The site posed a problem of mixed chemistry: aromatic and aliphatic side chains lay along strands with exposed backbone groups, bordered by both acidic and basic residues. A binder had to cover the nonpolar surface while finding partners for the polar groups it buried. The target was a T9SS type A sorting domain-containing protein from Bacteroidota, possibly a single domain of it, and the binder was an antibody Fv.

Target sequence: MANPLNQIKVFPNPATDVLNVDLGPSVSSEFTIQLISLQGSILGEWKIIGNRKQIFLPSSVTNGIYFVALRSKDHTFYHKVIITH

Starting design: VH: DVQLQESGPSLVKPSQTLSLTCSVTGDSVSSGDWSWIRKFPGNRLEYMGYVFYDGGTYYNPSLKSRISITRDTSKNQYYLDLNSVTTEDTATYYCANNQAGYWGQGTLVTVSA VL: DIVLTQSPATLSVTPGNSVSLSCRASQSVRSFLHWYQQKSHESPRLLIKYADTRASGIPSRFRGRGRGTRFRLSINSVETEDFGMYFCQQDYQILHTFGGGTKLEIK

Predicted complex (target, then binder):
Amino acid sequence: MANPLNQIKVFPNPATDVLNVDLGPSVSSEFTIQLISLQGSILGEWKIIGNRKQIFLPSSVTNGIYFVALRSKDHTFYHKVIITH
Amino acid sequence: DVQLQESGPSLVKPSQTLSLTCSVTGDSVSSGDWSWIRKFPGNRLEYMGYVFYDGGTYYNPSLKSRISITRDTSKNQYYLDLNSVTTEDTATYYCANNQAGYWGQGTLVTVSA
Amino acid sequence: DIVLTQSPATLSVTPGNSVSLSCRASQSVRSFLHWYQQKSHESPRLLIKYADTRASGIPSRFRGRGRGTRFRLSINSVETEDFGMYFCQQDYQILHTFGGGTKLEIK
Repeated sequence: MANPLNQIKVFPNPATDVLNVDLGPSVSSEFTIQLISLQGSILGEWKIIGNRKQIFLPSSVTNGIYFVALRSKDHTFYHKVIITH
Repeated sequence: DVQLQESGPSLVKPSQTLSLTCSVTGDSVSSGDWSWIRKFPGNRLEYMGYVFYDGGTYYNPSLKSRISITRDTSKNQYYLDLNSVTTEDTATYYCANNQAGYWGQGTLVTVSA
Repeated sequence: DIVLTQSPATLSVTPGNSVSLSCRASQSVRSFLHWYQQKSHESPRLLIKYADTRASGIPSRFRGRGRGTRFRLSINSVETEDFGMYFCQQDYQILHTFGGGTKLEIK
């Protein structure tokens, strides 16, 4: 897989109850998305098949700073997200 | 070809701030996730924290009140500040990309009165 | 935190023999387990990424296997340049952790 970090988008940021992940048009790998608390706990996990996924945030997600890990078999990327309701 | 190089003092007194610079060539600091890693006497390795491609940071909870990682994309550098050091912070400090395929040469920092 | 336990702590081997190094995780890291070599006065060198994939330029005598909590690094026909420290490292959690290392030394 090409590694096009500047094509990966996680939005909106800040988010309220939905996160969108767009990996760009050249993604050929399955990705796993993890939502991670500021303390490092994995709060949710989703698979992307294709290049886009909409995530409905779990009820345990309150206002604050979170991390999104985008993982394939070859790479992991992190993105900071801010949740505000 | 990506190269990283640490620079900074080799001796720091207790209670002072340890400040290190990582100079990156062959890739842009804004195009990757970057880490600081240290190796204690006795061969224990510890991730200290990361700066992500979007400018966000994550810090090892054992260090969170003392650590700051920043970057300067115009100089293609990122930095470590570790406040209030003690002799237990004596270690070899490495910068590395977050997938850890590229490491700096390491710099030994001794904390001594 | 995910604790990685490496065994043995020290492994003495005659060049030409084969060895296997162990890394056990305190909880599943799936395939997000990597192996590094560090020789005296050098920086760590990535050997195996994602449990079983050799990094660029790594000789085929190095082979990784495992998933979940149990991982092994095999070195077939150890060469004199292979002596040094070997570390496993996980990046399944955002707080990446290393194992305590195995020293590979000449018998």

All structures and binding effects described here were predicted by computation, not measured in a laboratory. Binder residues carry H: or L: for the heavy or light chain and are numbered sequentially along each chain, while target residues have no prefix. Each trial was compared with the reference, the best design up to that point.

## Trial 1: L:F32Y

L:Phe32, in CDR-L1, rested against Arg71 and was mutated to tyrosine. Computed binding went up, and the variant became the reference. The ring kept its place on Arg71, while H:Ser31 gained contact with Asn3 and H:Phe52 with His79. A hydroxyl may have suited the polar surroundings of the arginine, although no new hydrogen bond appeared.

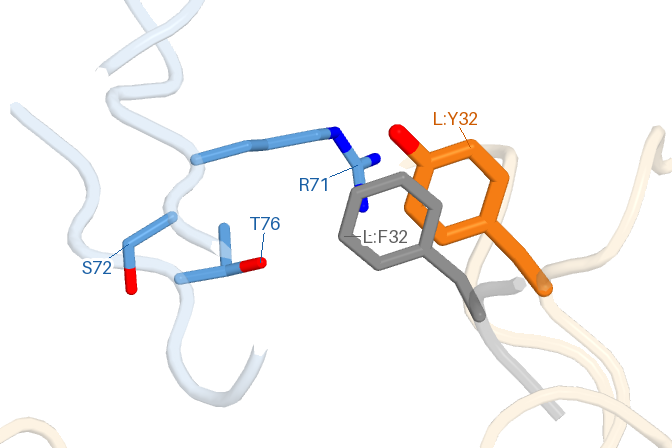
L:F32Y beside Arg71, Ser72 and Thr76, with the old side chain in gray, the new one in orange and target residues in blue. Here and below, any dashes link polar atoms that lie close in one sampled model; the description keeps to bonds found in a majority of the models.

## Trial 2: H:S31D

Aspartate replaced H:Ser31, which lay against Asn3 from CDR-H1. Predicted affinity was essentially unchanged, and the reference stood. The aspartate only grazed Asn3 and Asn6, and H:Phe52 left His79, suggesting that neither original contact contributed much.

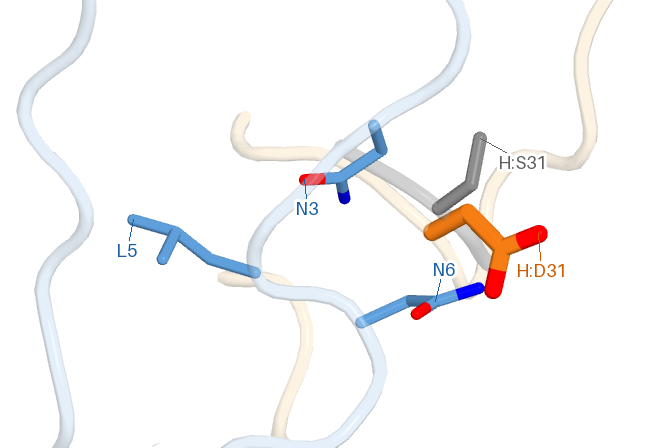
H:S31D with Asn3, Leu5 and Asn6.

## Trial 3: H:N98F

H:Asn98 of CDR-H3, which just brushed Tyr78, became phenylalanine. The variant was far less likely to bind, by the model, and was dropped. No reliable complex emerged, so contacts could not explain the result. The asparagine may have supported the short loop in a space too small for a ring.

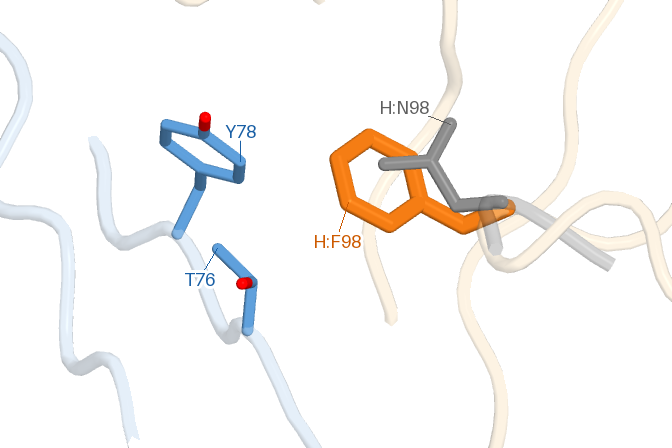
H:N98F with Thr76 and Tyr78.

## Trial 4: L:Y50N

In CDR-L2, L:Tyr50 lay across Lys73 and Asp74 and was changed to asparagine. Computed binding held about level, so tyrosine stayed. The amide hydrogen-bonded to the Lys73 backbone, apparently a fair exchange for ring packing on this polar loop.

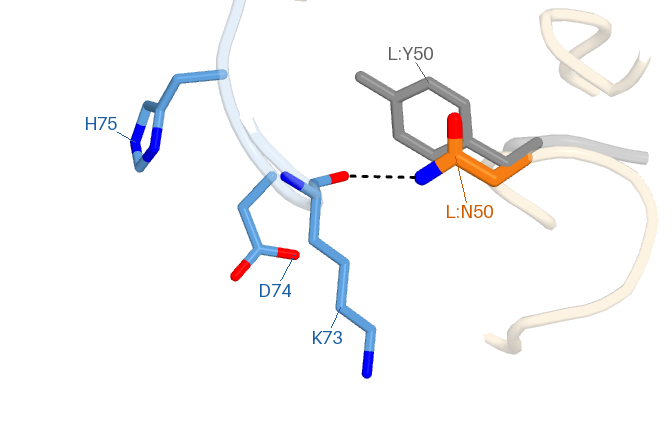
L:Y50N with Lys73, Asp74 and His75.

## Trial 5: L:R30T

This mutation put threonine in place of L:Arg30, the CDR-L1 residue that formed a salt bridge with Glu45. Predicted affinity decreased, and arginine was retained. Threonine made no lasting contact with the target, probably because it had neither the reach nor the charge to engage the glutamate.

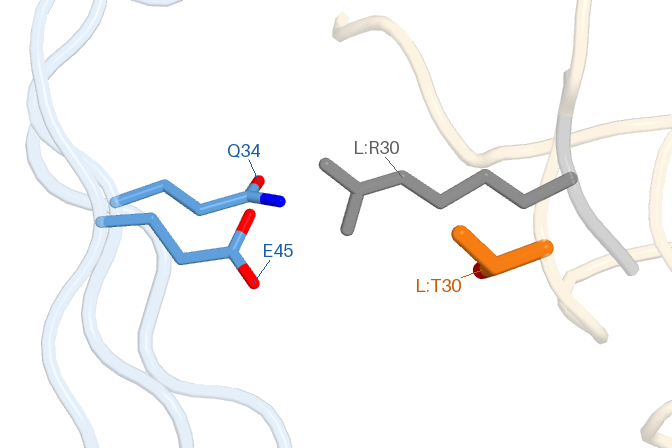
L:R30T with Gln34 and Glu45.

## Trial 6: L:I94L

L:Ile94, in CDR-L3, sat against Phe67 and Tyr78 and was swapped for its isomer leucine. The result was a much poorer predicted binder and was discarded.

Leucine touched the same rings, but contacts shifted elsewhere. L:Tyr50 lost Asp74 and hydrogen-bonded to Thr76, L:Asp91 gained a salt bridge with Arg71, H:Phe52 left His79, and H:Tyr53 left Leu5. Moving the side-chain branch may have changed how the whole Fv was seated, at a cost the new polar contacts did not repay.

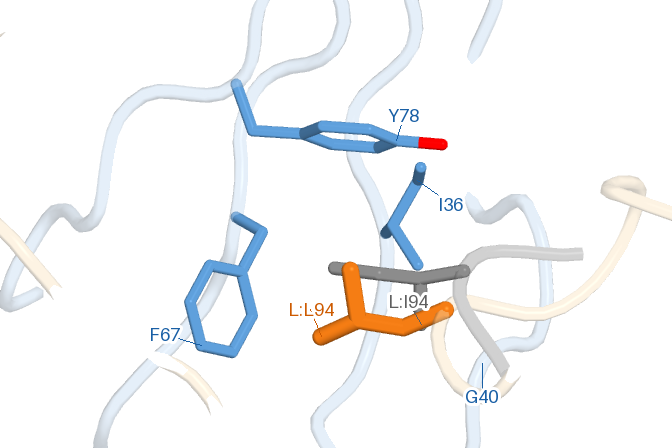
L:I94L with Ile36, Phe67 and Tyr78.

## Trial 7: H:Y53H

H:Tyr53 of CDR-H2 touched Leu5 and His79 and hydrogen-bonded to the latter. With histidine in its place, predicted affinity scarcely moved, and the reference was kept. The smaller ring reproduced those interactions, which probably explained the tolerance, although H:Ser31 lost Asn3.

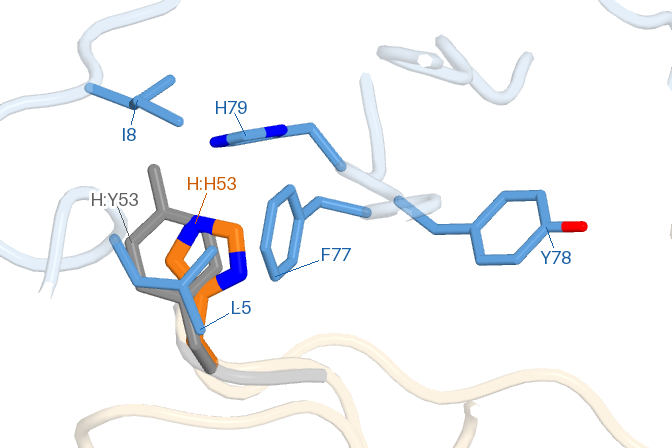
H:Y53H with Leu5, Phe77, Tyr78 and His79.

## Trial 8: H:D33Y and L:Y50W

Tyrosine replaced H:Asp33, which hydrogen-bonded to the Tyr78 backbone from CDR-H1, and tryptophan replaced L:Tyr50, which covered Lys73 and Asp74. Computed binding went down, and neither mutation was kept.

H:Tyr33 lay against Thr76 and Tyr78 without the backbone bond, while L:Trp50 contacted Lys73 and bonded to its backbone. L:Asp91 paired with Arg71, but H:Phe52 lost His79 and H:Tyr53 lost Leu5. Leaving a strand's backbone group unpaired was a plausible cost, though the mutations were not tested separately.

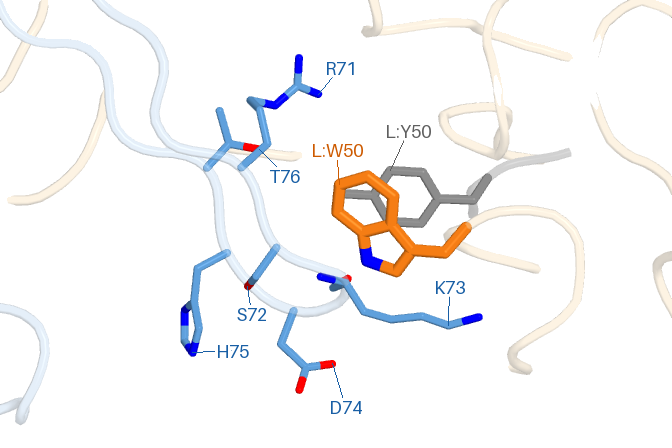
L:Y50W with Arg71, Lys73, Asp74 and Thr76.

## Trial 9: H:S31T and H:F52W

H:Ser31, against Asn3, became threonine, and H:Phe52, which met Phe67, Tyr78 and His79 from CDR-H2, became tryptophan. Predicted affinity decreased sharply, and both were set aside. The model could not place the binder with confidence. An indole might have crowded the aromatic cluster, but a contribution from threonine could not be excluded.

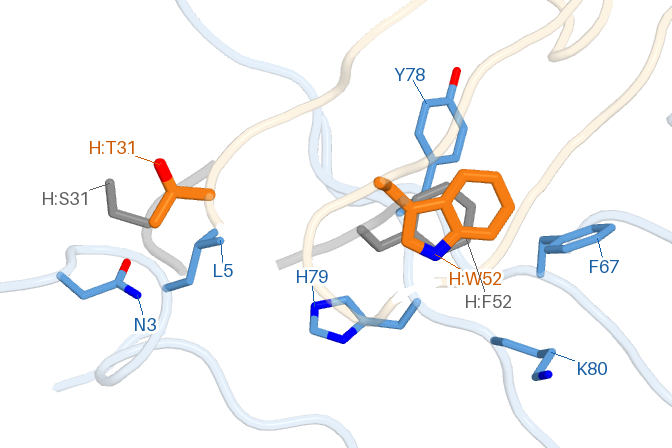
H:F52W and H:S31T with Asn3, Phe67, Tyr78 and His79.

## Trial 10: H:G56P

Proline was introduced at H:Gly56, a CDR-H2 residue in only faint contact with Lys80. The variant was a poorer predicted binder and was not adopted. Proline settled against Lys80 and L:Asp91 paired with Arg71, but H:Ser31 lost Asn3, and both H:Phe52 and H:Asp54 lost their packing against His79. The rigid backbone may have reshaped the loop.

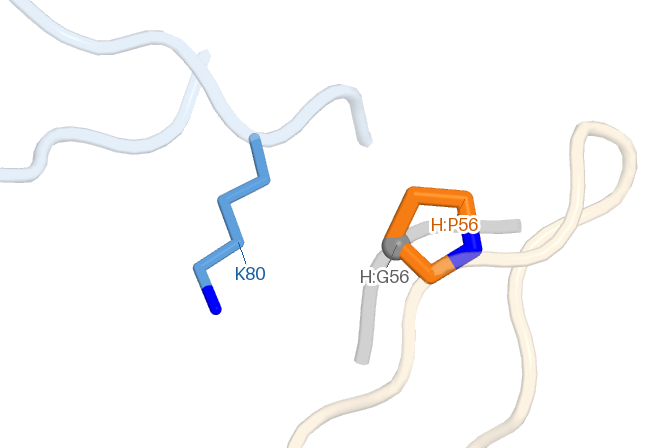
H:G56P with Lys80.

## Trial 11: L:R30L and L:H96W

Leucine replaced L:Arg30, the partner of Glu45, and tryptophan replaced L:His96, which hydrogen-bonded to Tyr78 from CDR-L3. By the model, this design was much less likely to bind, and the reference remained. No dependable binding arrangement was found. Leucine could not form the salt bridge, and tryptophan may have been too bulky beside Tyr78, but their shares of the loss were unknown.

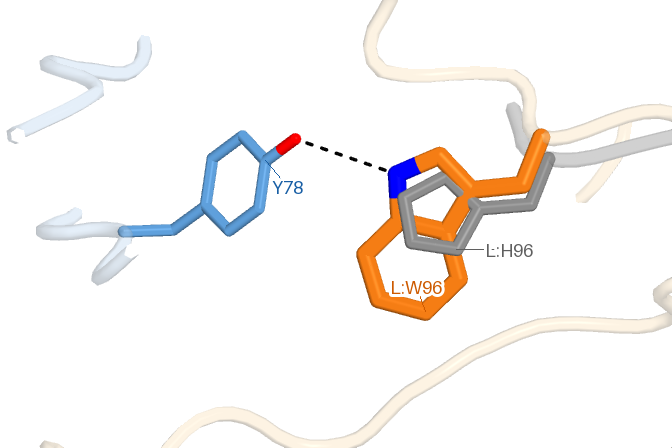
L:H96W with Tyr78.

## Trial 12: H:Q99N and L:I94L

H:Gln99, which hydrogen-bonded to the Thr76 backbone from CDR-H3, was shortened to asparagine, and L:Ile94, on Phe67 and Tyr78, again became leucine. Computed binding went down steeply, and the pair was rejected.

Asparagine lost the bond and merely skimmed Asp74 and His75, while leucine kept both rings. As in trial 6, L:Tyr50 bonded to Thr76, L:Asp91 paired with Arg71 and H:Phe52 left His79. Since L:I94L alone had caused a large predicted loss, the effect of H:Q99N remained uncertain.

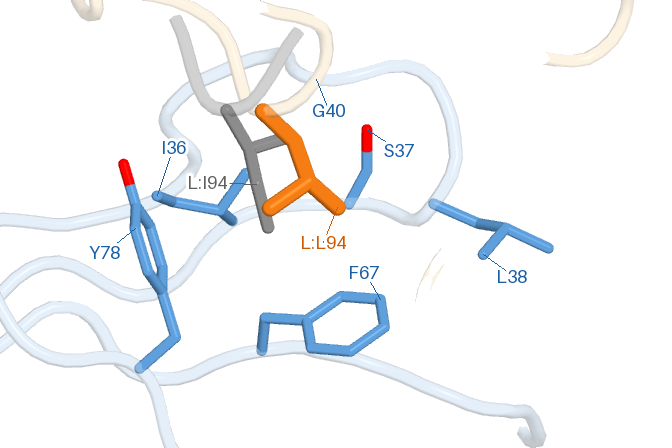
L:I94L with Ile36, Leu38, Phe67 and Tyr78.

## Trial 13: H:Y58I

H:Tyr58 in CDR-H2 leaned against Phe67 and was mutated to isoleucine. This made a far poorer predicted binder, so tyrosine stayed. The complex was too uncertain for contacts to be read, but a branched aliphatic group may have been unable to cover Phe67 as a flat ring did.

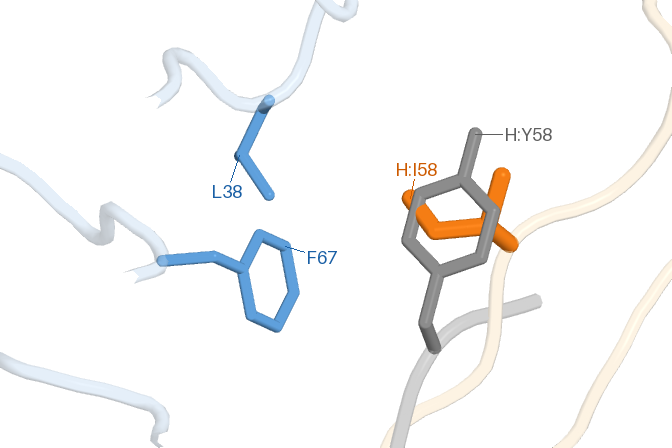
H:Y58I with Leu38 and Phe67.

## Trial 14: H:T57P

The neighboring H:Thr57, only marginally in touch with Phe67 and Lys80, was changed to proline. Predicted affinity decreased greatly, and the mutation was discarded. The model gave no trustworthy complex. Proline removes a backbone NH and restricts rotation, so it may have distorted the segment that positioned H:Tyr58.

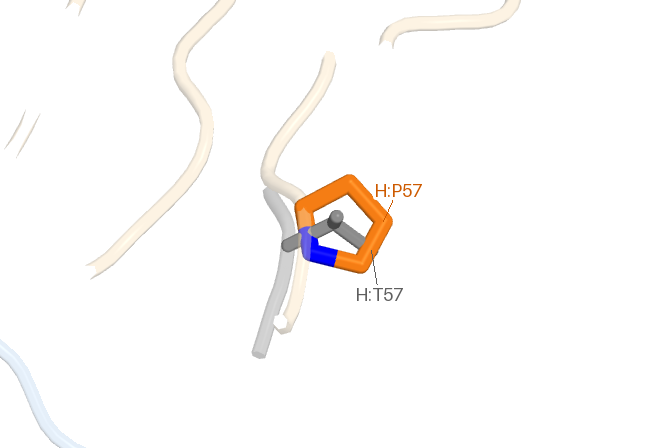
H:T57P, with no target residue close enough to be drawn.

## Trial 15: L:H96V

Valine took the place of L:His96, the hydrogen-bond partner of Tyr78. Computed binding went down, leaving the reference unchanged. Valine made no persistent target contact, although H:Tyr50 now lay against Tyr78. That nonpolar contact apparently did not make up for the lost hydrogen bond.

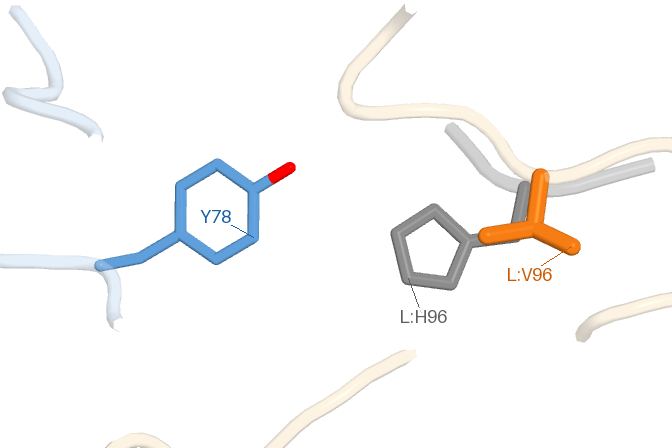
L:H96V with Tyr78.

## Trial 16: H:S31N and H:G56S

H:Ser31, against Asn3, became asparagine, and H:Gly56, at the fringe of Lys80, became serine. Predicted affinity increased, and both mutations entered the reference.

Asparagine kept the Asn3 contact, serine rested against Lys80, and H:Tyr53 gained Tyr78, while H:Phe52 lost His79. Serine may have reached the lysine without the backbone constraint of proline, but neither mutation was tried alone, so the gain belonged to the pair.

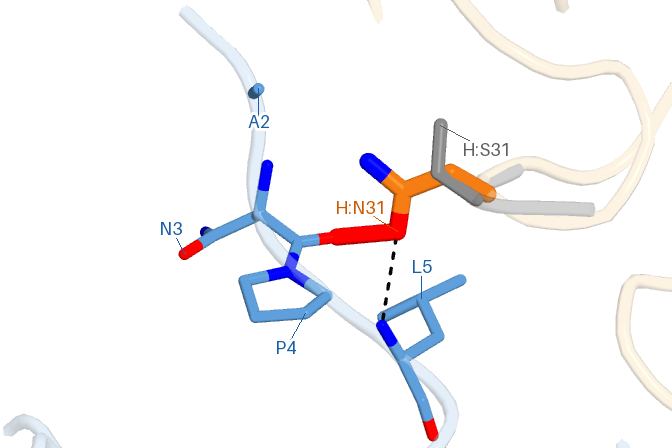
H:S31N with Ala2, Asn3, Pro4 and Leu5.

## Trial 17: H:Y53H

In the new reference, H:Tyr53 touched Leu5, Phe77, Tyr78 and His79 and hydrogen-bonded to His79. Histidine was tried here again. The variant was less likely to bind, by the model, and tyrosine was retained.

Histidine kept its packing against Leu5 and His79 but not Phe77 or Tyr78, and its hydrogen bond went to the Tyr78 backbone. The swap that was neutral in trial 7 probably cost more because tyrosine now covered more surface.

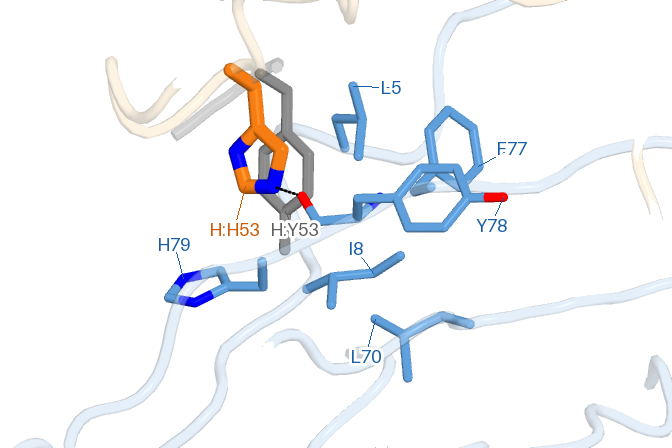
H:Y53H with Leu5, Phe77, Tyr78 and His79.

## Trial 18: H:D54E

H:Asp54 of CDR-H2, which lay against His79 and hydrogen-bonded to the Lys80 backbone, was lengthened to glutamate. Computed binding stayed about the same, and aspartate was kept. Glutamate preserved both interactions, though H:Tyr53 lost Tyr78, suggesting that either acid could reach this backbone site.

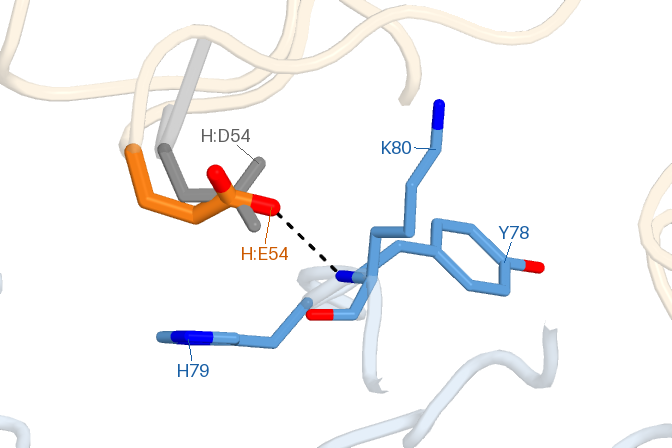
H:D54E with Tyr78, His79 and Lys80.

## The resulting design and the site

The best design overall came from trial 16 and carried L:F32Y, H:S31N and H:G56S. It was a far better predicted binder than the start, though its modelled interface was only moderately confident.

Final design: VH: DVQLQESGPSLVKPSQTLSLTCSVTGDSVSNGDWSWIRKFPGNRLEYMGYVFYDGSTYYNPSLKSRISITRDTSKNQYYLDLNSVTTEDTATYYCANNQAGYWGQGTLVTVSA VL: DIVLTQSPATLSVTPGNSVSLSCRASQSVRSYLHWYQQKSHESPRLLIKYADTRASGIPSRFRGRGRGTRFRLSINSVETEDFGMYFCQQDYQILHTFGGGTKLEIK

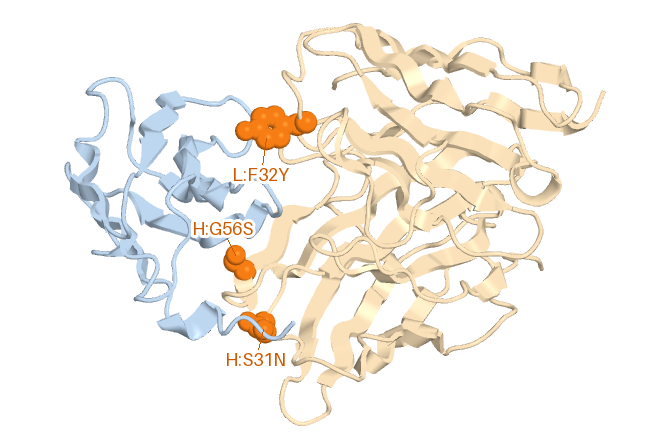
The whole final complex, with the target in pale blue, the binder in pale orange and the side chains that differ from the start as orange spheres.

The predictions favored a closely fitted nonpolar core on Phe67 and Tyr78, with aromatic rings at H:52 and H:58, isoleucine at L:94, and tyrosine at H:53 extending to Leu5, Phe77 and His79. Around it, they favored polar partners: arginine at L:30 for Glu45, histidine at L:96 for Tyr78, and tyrosine at L:32 beside Arg71.

The favored design also hydrogen-bonded to the target's backbone, through H:Gln99 at Thr76, H:Asp33 at Tyr78 and H:Asp54 at Lys80, though no trial isolated the value of those bonds. The backbones of L:Asp91 and L:Tyr92 bonded to Arg71, and framework L:Lys49 paired with Asp74, all without being mutated. There was latitude for asparagine at L:50 and glutamate at H:54, and small neutral polar residues were favored together at H:31 and H:56.

The predictions argued against proline at H:56 or H:57, a bulky ring at H:98, aliphatic replacement of H:Tyr58, and removal of the partners of Glu45 and Tyr78. Even leucine for isoleucine at L:94 was strongly disfavored, which suggested that this core needed a particular shape as well as hydrophobicity.